# A nanobody against a Sporocytophaga rhodanese-like protein

Our target is a rhodanese-like domain-containing protein from Sporocytophaga: MKLYLLFAFCLLTTTLFAQQPSPSGNANQDYKKLVQQLKKGEVYLIDVRTPEEYNEGNLEYSQNIDYKGGNFNDNLNKLDKKKPVYVYCRSGNRSGKSLDSLKALGFSKYYNIGGFENLKAEGMPVKKQ

Our starting nanobody, numbered sequentially along its chain, is: QVKLQQSGGGLVQPGGSLRLSCAASESSSSYVATGWYRQAPGNQRELVATIFSDGDIAYADSVKGRFTISRDNAKNTVYLQMNNLEPGDTAVYYCNLLTKIEDFEYEDYWGQGTQVTVSS

A model of the two together, with the target as the first chain:
């Protein structure tokens, strides 16, 4: 009985030190690290723009899940919820609204990284069309 | 402040049906989604079904085609119709209401839980 209380106390203190607050919706701005994680398949990069916008140009390693599409929440729900999700759109508006869906669907780590042109200007790799 | 009152549940044979209900004490204009999670002993709580404020619906793959979520807006009540129940559906079922305080800030409200047991 007493030994369990000591172990439980130590476990609680360890978990408190390991806990990190969830990001406020702004993602890690170290884009080089993000690209490395994308290459390794450790995170998702989701472009929530229309297919037309996506086909005109998109970030390398992204997948298109159209926010305005009729299957948006079903398509998000197919993703592995243990993997962090980085979301972008044209201006950051649709990607910001997508966080509601990711929260409601039970994703643990999700980030709005804003708009395509800003990400391109900041050096994210672009898939040429 | 919002309280969720669950009803339904119980013991059922495989292939049977149950209907769960969850009534919210008040409506919320900041409602994002409402639905059902379940937790079996030794497991993490998992999403079963959710209905969004715009009427869109998502189901866990394991219940698709067997379970149906619906909402009565006038009664602030969400329902889960569970058909063709299997022993693997045995769990405590929790209703959830997700509301948005501000951009990127959410509140979860949880019902008290109801046991569903499917005897083998």
């Amino acid at each position: 009985m007493k030994l369990y209380l000591l172990f439980a106390f130590c476990l609680l203190t360890t978990t408190l030190f390991a806990q990190q607050p969830s990001p406020s919706g702004n993602a890690n701005q170290d884009y080089k690290k993000l690209v490395q994680q994308l290459k390794k398949g450790e995170v998702y990069l989701i472009d929530v723009r229309t297919p037309e916008e996506y086909n005109e140009g998109n970030l390398e390693y992204s997948q298109n899940i159209d926010y305005k599409g009729g299957n948006f929440n079903d398509n998000l729900n197919k993703l592995d919820k243990k993997k962090p999700v980085y979301v972008y759109c044209r201006s950051g508006n649709r990607s910001g609204k997508s966080l509601d869906s990711l929260k409601a669907l039970g994703f643990s780590k999700y980030y709005n990284i804003g708009g395509f042109e800003n990400l391109k200007a900041e050096g994210m790799p672009v898939k040429k069309q | 402040q919002v309280k969720l009152q669950q009803s339904g549940g119980g013991l059922v044979q495989p292939g049977g049906s149950l209907r769960l209900s969850c009534a919210a004490s008040e409506s919320s204009s900041s409602y994002v989604a409402t639905g059902w999670y379940r937790q079996a002993p030794g497991n993490q709580r998992e999403l079963v079904a959710t209905i969004f404020s715009d009427g869109d619906i998502a189901y866990a793959d394991s219940v698709k085609g067997r379970f149906t979520i619906s909402r009565d807006n006038a009664k602030n009540t969400v329902y889960l119709q569970m058909n063709n129940l299997e022993p693997g559906d045995t769990a405590v079922y929790y209703c959830n209401l997700l509301t948005k305080i501000e951009d990127f800030e959410y509140e979860d409200y949880w019902g008290q839980g109801t046991q569903v047991t499917v005897s083998s």

All structures and binding outcomes here are computational predictions, not measurements, and only experiments could confirm them.

## The CDR2 and CDR3 contacts

Round one changes the binder from D to L at position 56, in CDR2, and Y to L at position 106, in CDR3. It ranks far lower than the start, which remains our baseline. D56 hydrogen-bonds to the target's N73, while Y106 hydrogen-bonds to the target's D100 and packs against D100 and K103. Leucine's side chain cannot make such bonds, but with no reliable model of the new complex, we cannot apportion the blame.

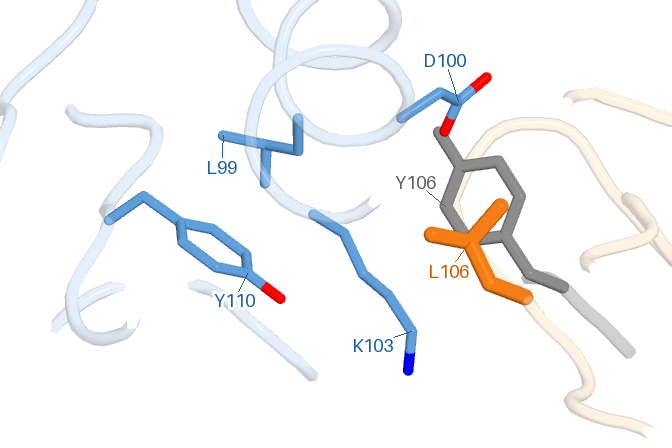
Y to L at binder position 106, near the target's L99, D100, K103 and Y110, with the old side chain gray, the new one orange and target residues blue. Here and below, any dashes link polar atoms that lie close in one sampled model; only those that persist from model to model count as bonds in the text.

Round two takes I to T at position 57 and A to V at position 58, both in CDR2. The pair outperforms the baseline in silico and replaces it. Position 57 goes from grazing the target's D74 to having no lasting contact. At 58, alanine only brushes the surface, whereas valine packs against the target's N73, N77 and L105. Better filling of that space is the likely benefit, though the changes are not separated.

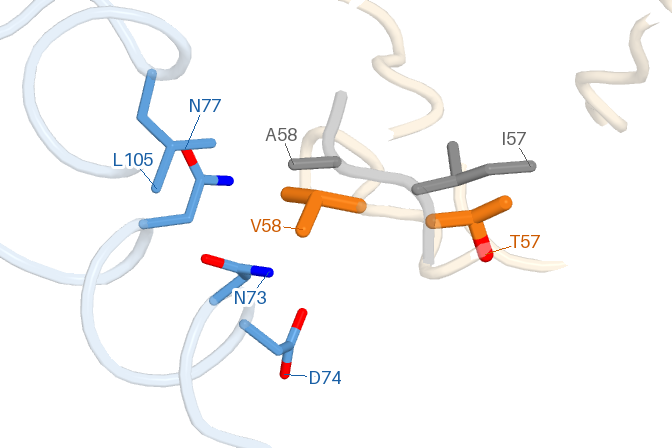
A to V at 58 and I to T at 57, beside the target's N73, D74, N77 and L105.

In round three, T to P at position 50 in CDR2 and F to G at position 104 in CDR3 are together predicted to be advantageous, and we keep both. Position 50 stays marginal to the interface, and glycine gives up phenylalanine's packing on the target's G96 and L99. The binder's framework Y37 loses its hydrogen bond to the backbone of target A104, while its V32 gains packing on target D100. These contacts do not readily explain the gain.

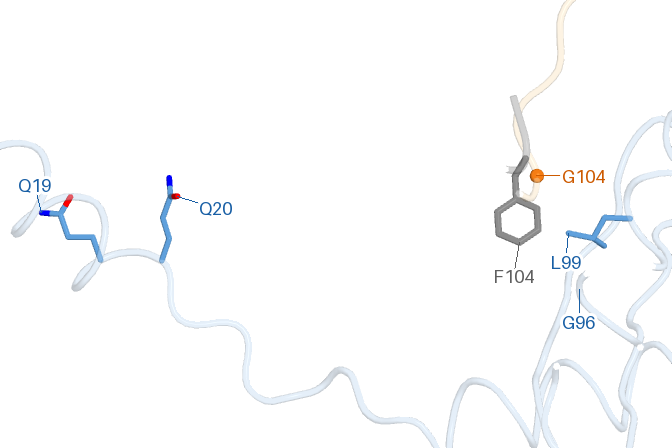
F to G at 104, with the target's Q19, Q20, G96 and L99.

## Around the target's K103, A104 and N73

Round four makes two CDR3 changes, L to H at position 98 and D to Y at position 108. The calculation strongly disfavors them, and the baseline stays. L98 packs against the target's K103 and A104, and D108 forms a salt bridge with that same lysine. The variant cannot be placed with confidence, but making a greasy contact polar while removing a complementary charge is plausibly costly.

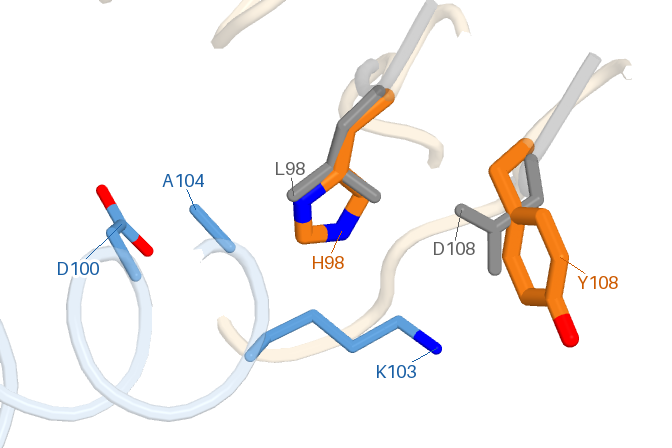
D to Y at 108 and L to H at 98, laid onto the earlier design's pose near the target's D100, K103 and A104.

For round five we have A to M at position 33, in CDR1, and D to N at position 56. This design ranks lower and is dropped. Methionine packs on the target's A104, which alanine hardly reaches, and asparagine preserves the hydrogen bond to target N73. The contacts leave the decline unexplained.

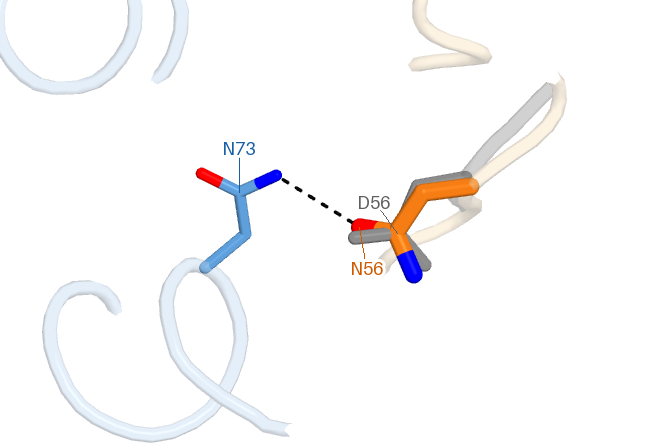
D to N at 56, next to the target's N73.

Round six combines P to T at position 50, D to Y at position 56 and T to Y at position 99. The set is predicted to be neutral, so the baseline holds. Threonine hydrogen-bonds to the backbone of target A104. Tyrosine at 56 trades the bond to target N73 for one to D74 and packs on both, while position 99 stays off the interface.

The pose also shifts. The binder's Y59 gains a backbone hydrogen bond to target N77, and its V32 loses its packing on target D100. Its D103 meets target G96 but comes near the like charge of D100. Gains and losses may simply cancel.

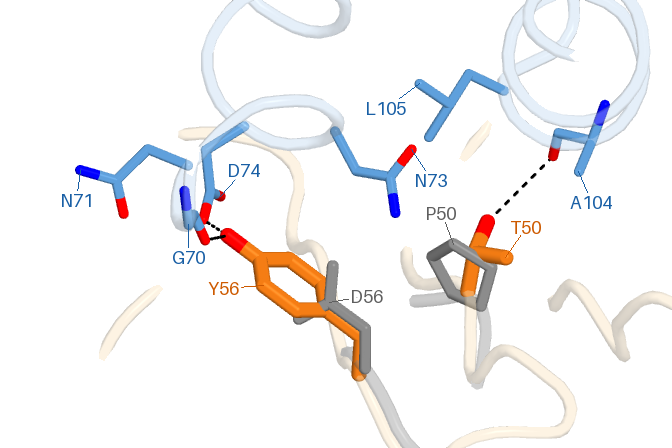
D to Y at 56 and P to T at 50, with the target's G70, N71, N73, D74, A104 and L105.

## Along the target's helices

Round seven, Y to P at position 59 in CDR2 and Y to K at position 106, is predicted to be severely damaging and is set aside. Proline loses a faint contact with target N77. Lysine at 106 keeps only the packing on target K103, giving up hydrogen bonds to L99 and D100. The binder's K100 also loses its salt bridge to the target's D100. Losing the ring probably matters, although proline could distort CDR2 as well.

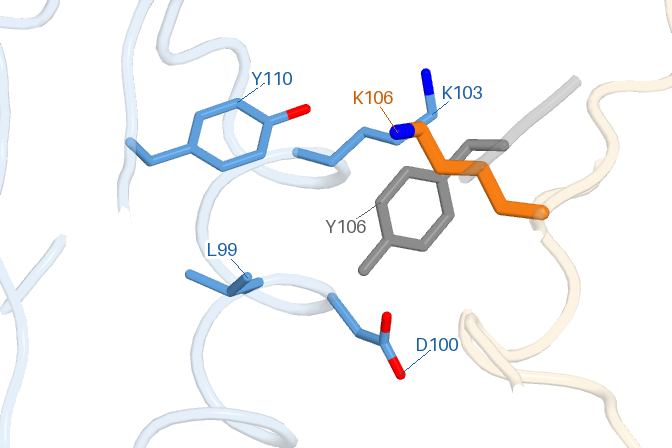
Y to K at 106, among the target's L99, D100, K103 and Y110.

Round eight brings V to H at position 58 and L to D at position 98. It underperforms badly in silico, and we keep neither. Valine packs on the target's N73, N77 and L105, and leucine on K103 and A104. No trustworthy pose emerges for their replacements. Both sites seem to suit nonpolar side chains, though either change could account for the drop.

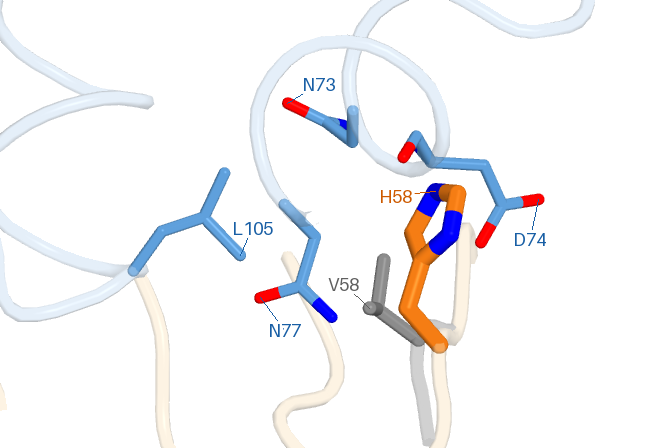
V to H at 58, laid onto the earlier design's pose beside the target's N73, D74, N77 and L105.

## CDR3 and its neighboring loops

Round nine changes T to M at position 34 in CDR1, along with D to E at position 103 and E to R at position 105 in CDR3. The calculation favors this trio, and it becomes the baseline. Positions 34 and 105 have no persistent target contact before or after. Neither does aspartate at 103, but glutamate packs on the target's G96 and hydrogen-bonds to N112, on a strand. Its extra methylene plausibly supplies the reach, although the other changes may help indirectly.

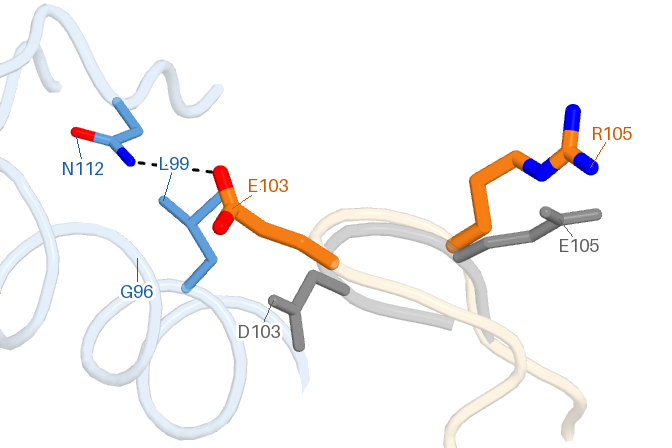
D to E at 103 and E to R at 105, with the target's G96, L99 and N112.

In round ten we see D to T at position 56, T to R at position 57 and Y to I at position 106. The design ranks much lower, leaving the baseline in place. Threonine packs on target N73 without the hydrogen bond, and position 57 still just skims D74. Tyrosine at 106 spans the target's L99, D100, K103 and Y110, whereas isoleucine packs only on D100. The binder's V58, K100 and E103 lose packing too, suggesting a general loosening.

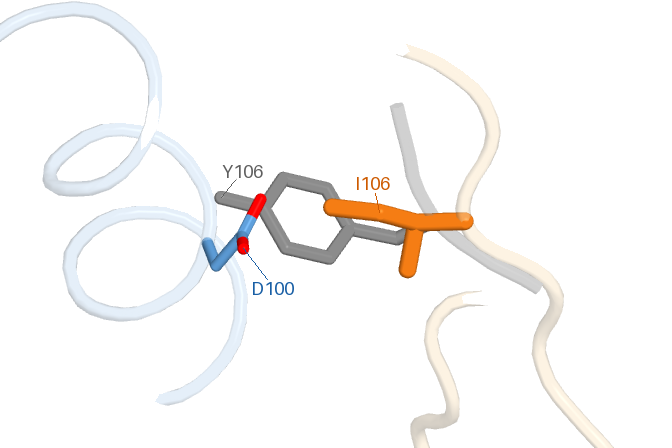
Y to I at 106 near the target's D100, with the old binder laid onto the new pose.

Round eleven pairs T to K at position 57 with R to E at position 105. They are predicted to be tolerated, without benefit, and are not adopted. Lysine, like threonine, scarcely touches target D74, and position 105 remains out of contact. Reversing the charge at 105 to so little effect suggests that arginine is not the main source of round nine's gain.

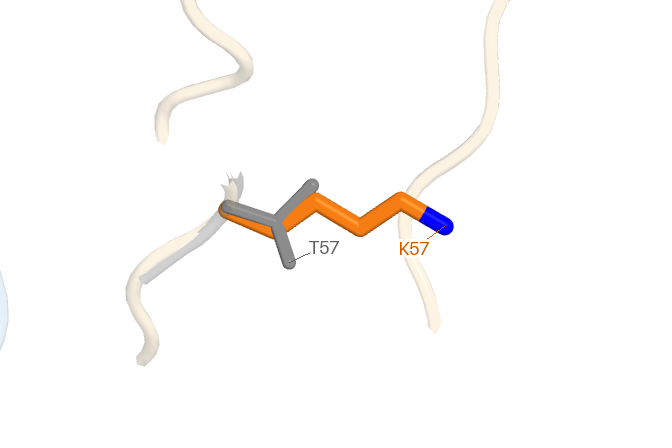
T to K at 57, with no target residue close enough to draw.

Round twelve has V to P at position 32, in CDR1, and Y to F at position 106. It ranks about level with the baseline, which we retain. Proline packs on target D100 as valine does. Phenylalanine loses tyrosine's hydrogen bonds but packs on the target's L99, D100, K103 and Y110. We can infer that the broad aromatic ring matters more here than the hydroxyl.

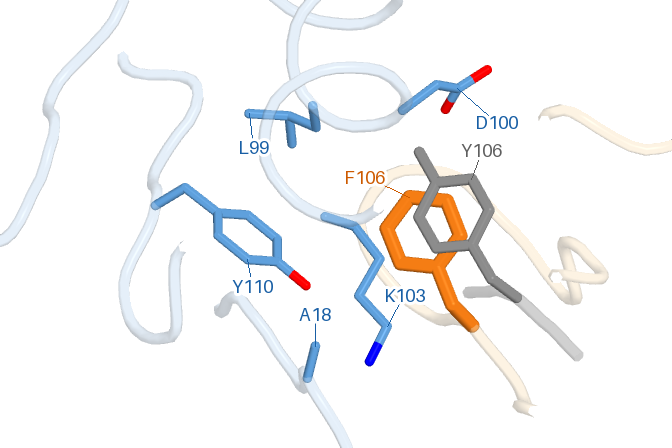
Y to F at 106, with the target's A18, L99, D100, K103 and Y110.

Round thirteen, K to N at position 100 in CDR3 and Y to T at position 106, is predicted to be highly deleterious and goes no further. Asparagine replaces the packing and salt bridge at target D100 with a hydrogen bond. Threonine hydrogen-bonds to target K103 but loses the ring's packing, and the binder's E103 lets go of target G96 and N112. Small polar groups appear to be poor substitutes for this combination of charge and surface.

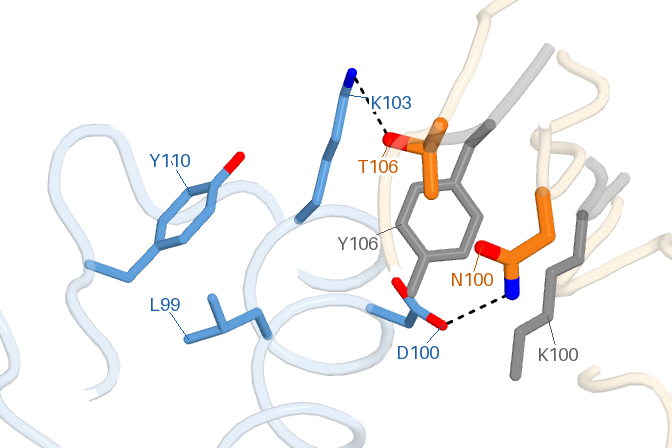
Y to T at 106 and K to N at 100, near the target's L99, D100, K103 and Y110.

## The CDR2 side

Round fourteen tries P to R at position 50 and Y to F at position 59. The pair underperforms in silico and is discarded. Proline only grazes target L105, while arginine packs on A104 and hydrogen-bonds to its backbone. Either ring at 59 just brushes target N77. So added contact need not improve the prediction, and the cause of the loss is unclear.

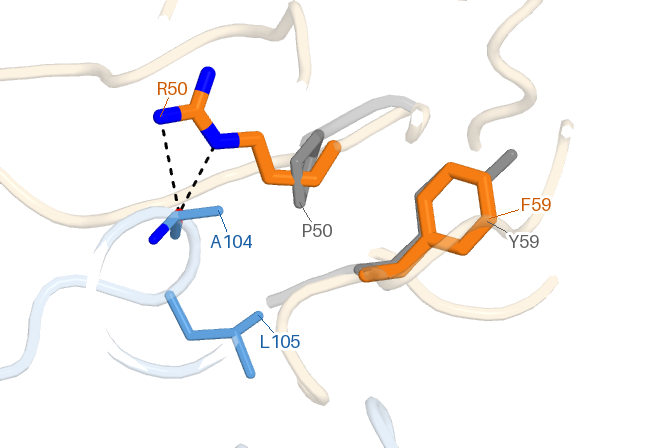
P to R at 50 and Y to F at 59, with the target's A104 and L105.

Round fifteen makes V to L at position 58 and E to T at position 103. These are disfavored by the calculation, so the baseline stands. Leucine keeps the target's N73 and N77 but exchanges nonpolar L105 for charged D74. Threonine still packs on target G96 without bonding to N112, and the binder's F52 loses its packing on target S101. Poorer fit at 58 or shorter reach at 103 could each contribute.

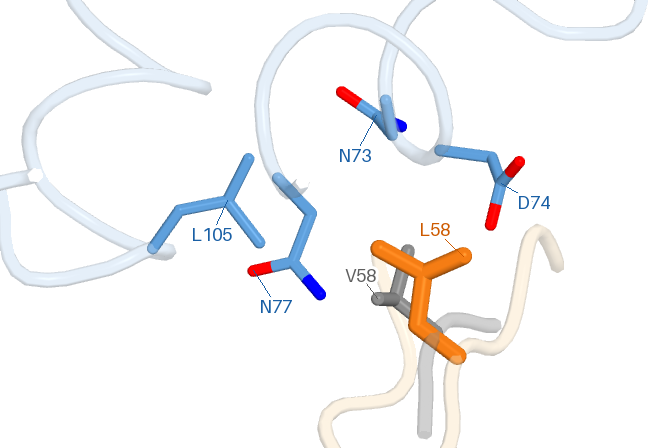
V to L at 58, beside the target's N73, D74, N77 and L105.

## The interface as a whole

The best design is round nine's, which also carries the changes from rounds two and three. It ranks far higher than the start and has a confidently modelled interface. Its sequence is: QVKLQQSGGGLVQPGGSLRLSCAASESSSSYVAMGWYRQAPGNQRELVAPIFSDGDTVYADSVKGRFTISRDNAKNTVYLQMNNLEPGDTAVYYCNLLTKIEEGRYEDYWGQGTQVTVSS

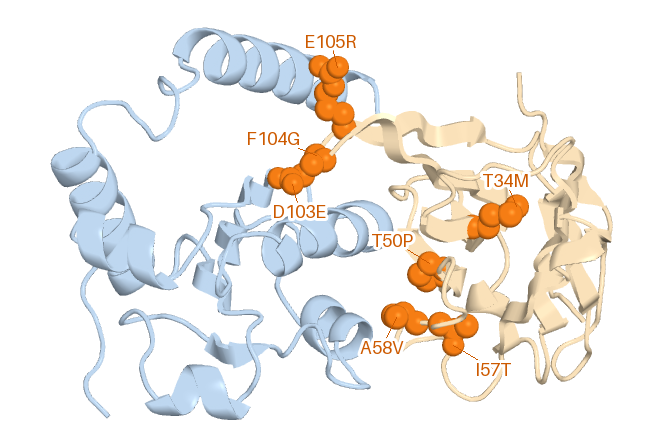
The final complex, with the target pale blue, the binder pale orange and side chains that differ from the start as orange spheres.

So what do the predictions favor against this target? In CDR3, they favor an aromatic ring at 106, tyrosine or phenylalanine, lying across the target's L99, D100, K103 and Y110. Around it, the binder's K100 and D108 complement the charges of target D100 and K103. Its nonpolar L98 covers target K103 and A104, and glutamate at 103 reaches target N112.

In CDR2, they favor a compact valine at 58 against the target's N73, N77 and L105, with a hydrogen-bonding residue such as aspartate at 56. The binder's F52 and framework L47, never varied, also pack on target L105, and its V32 rests on target D100. Binder positions 57 and 105 look permissive.

The calculations argue against nonaromatic residues at 106, polar ones at 98, larger ones at 58, and removing the charges at 100 or 108. Each of those changes comes with a partner change, so these preferences remain inferences.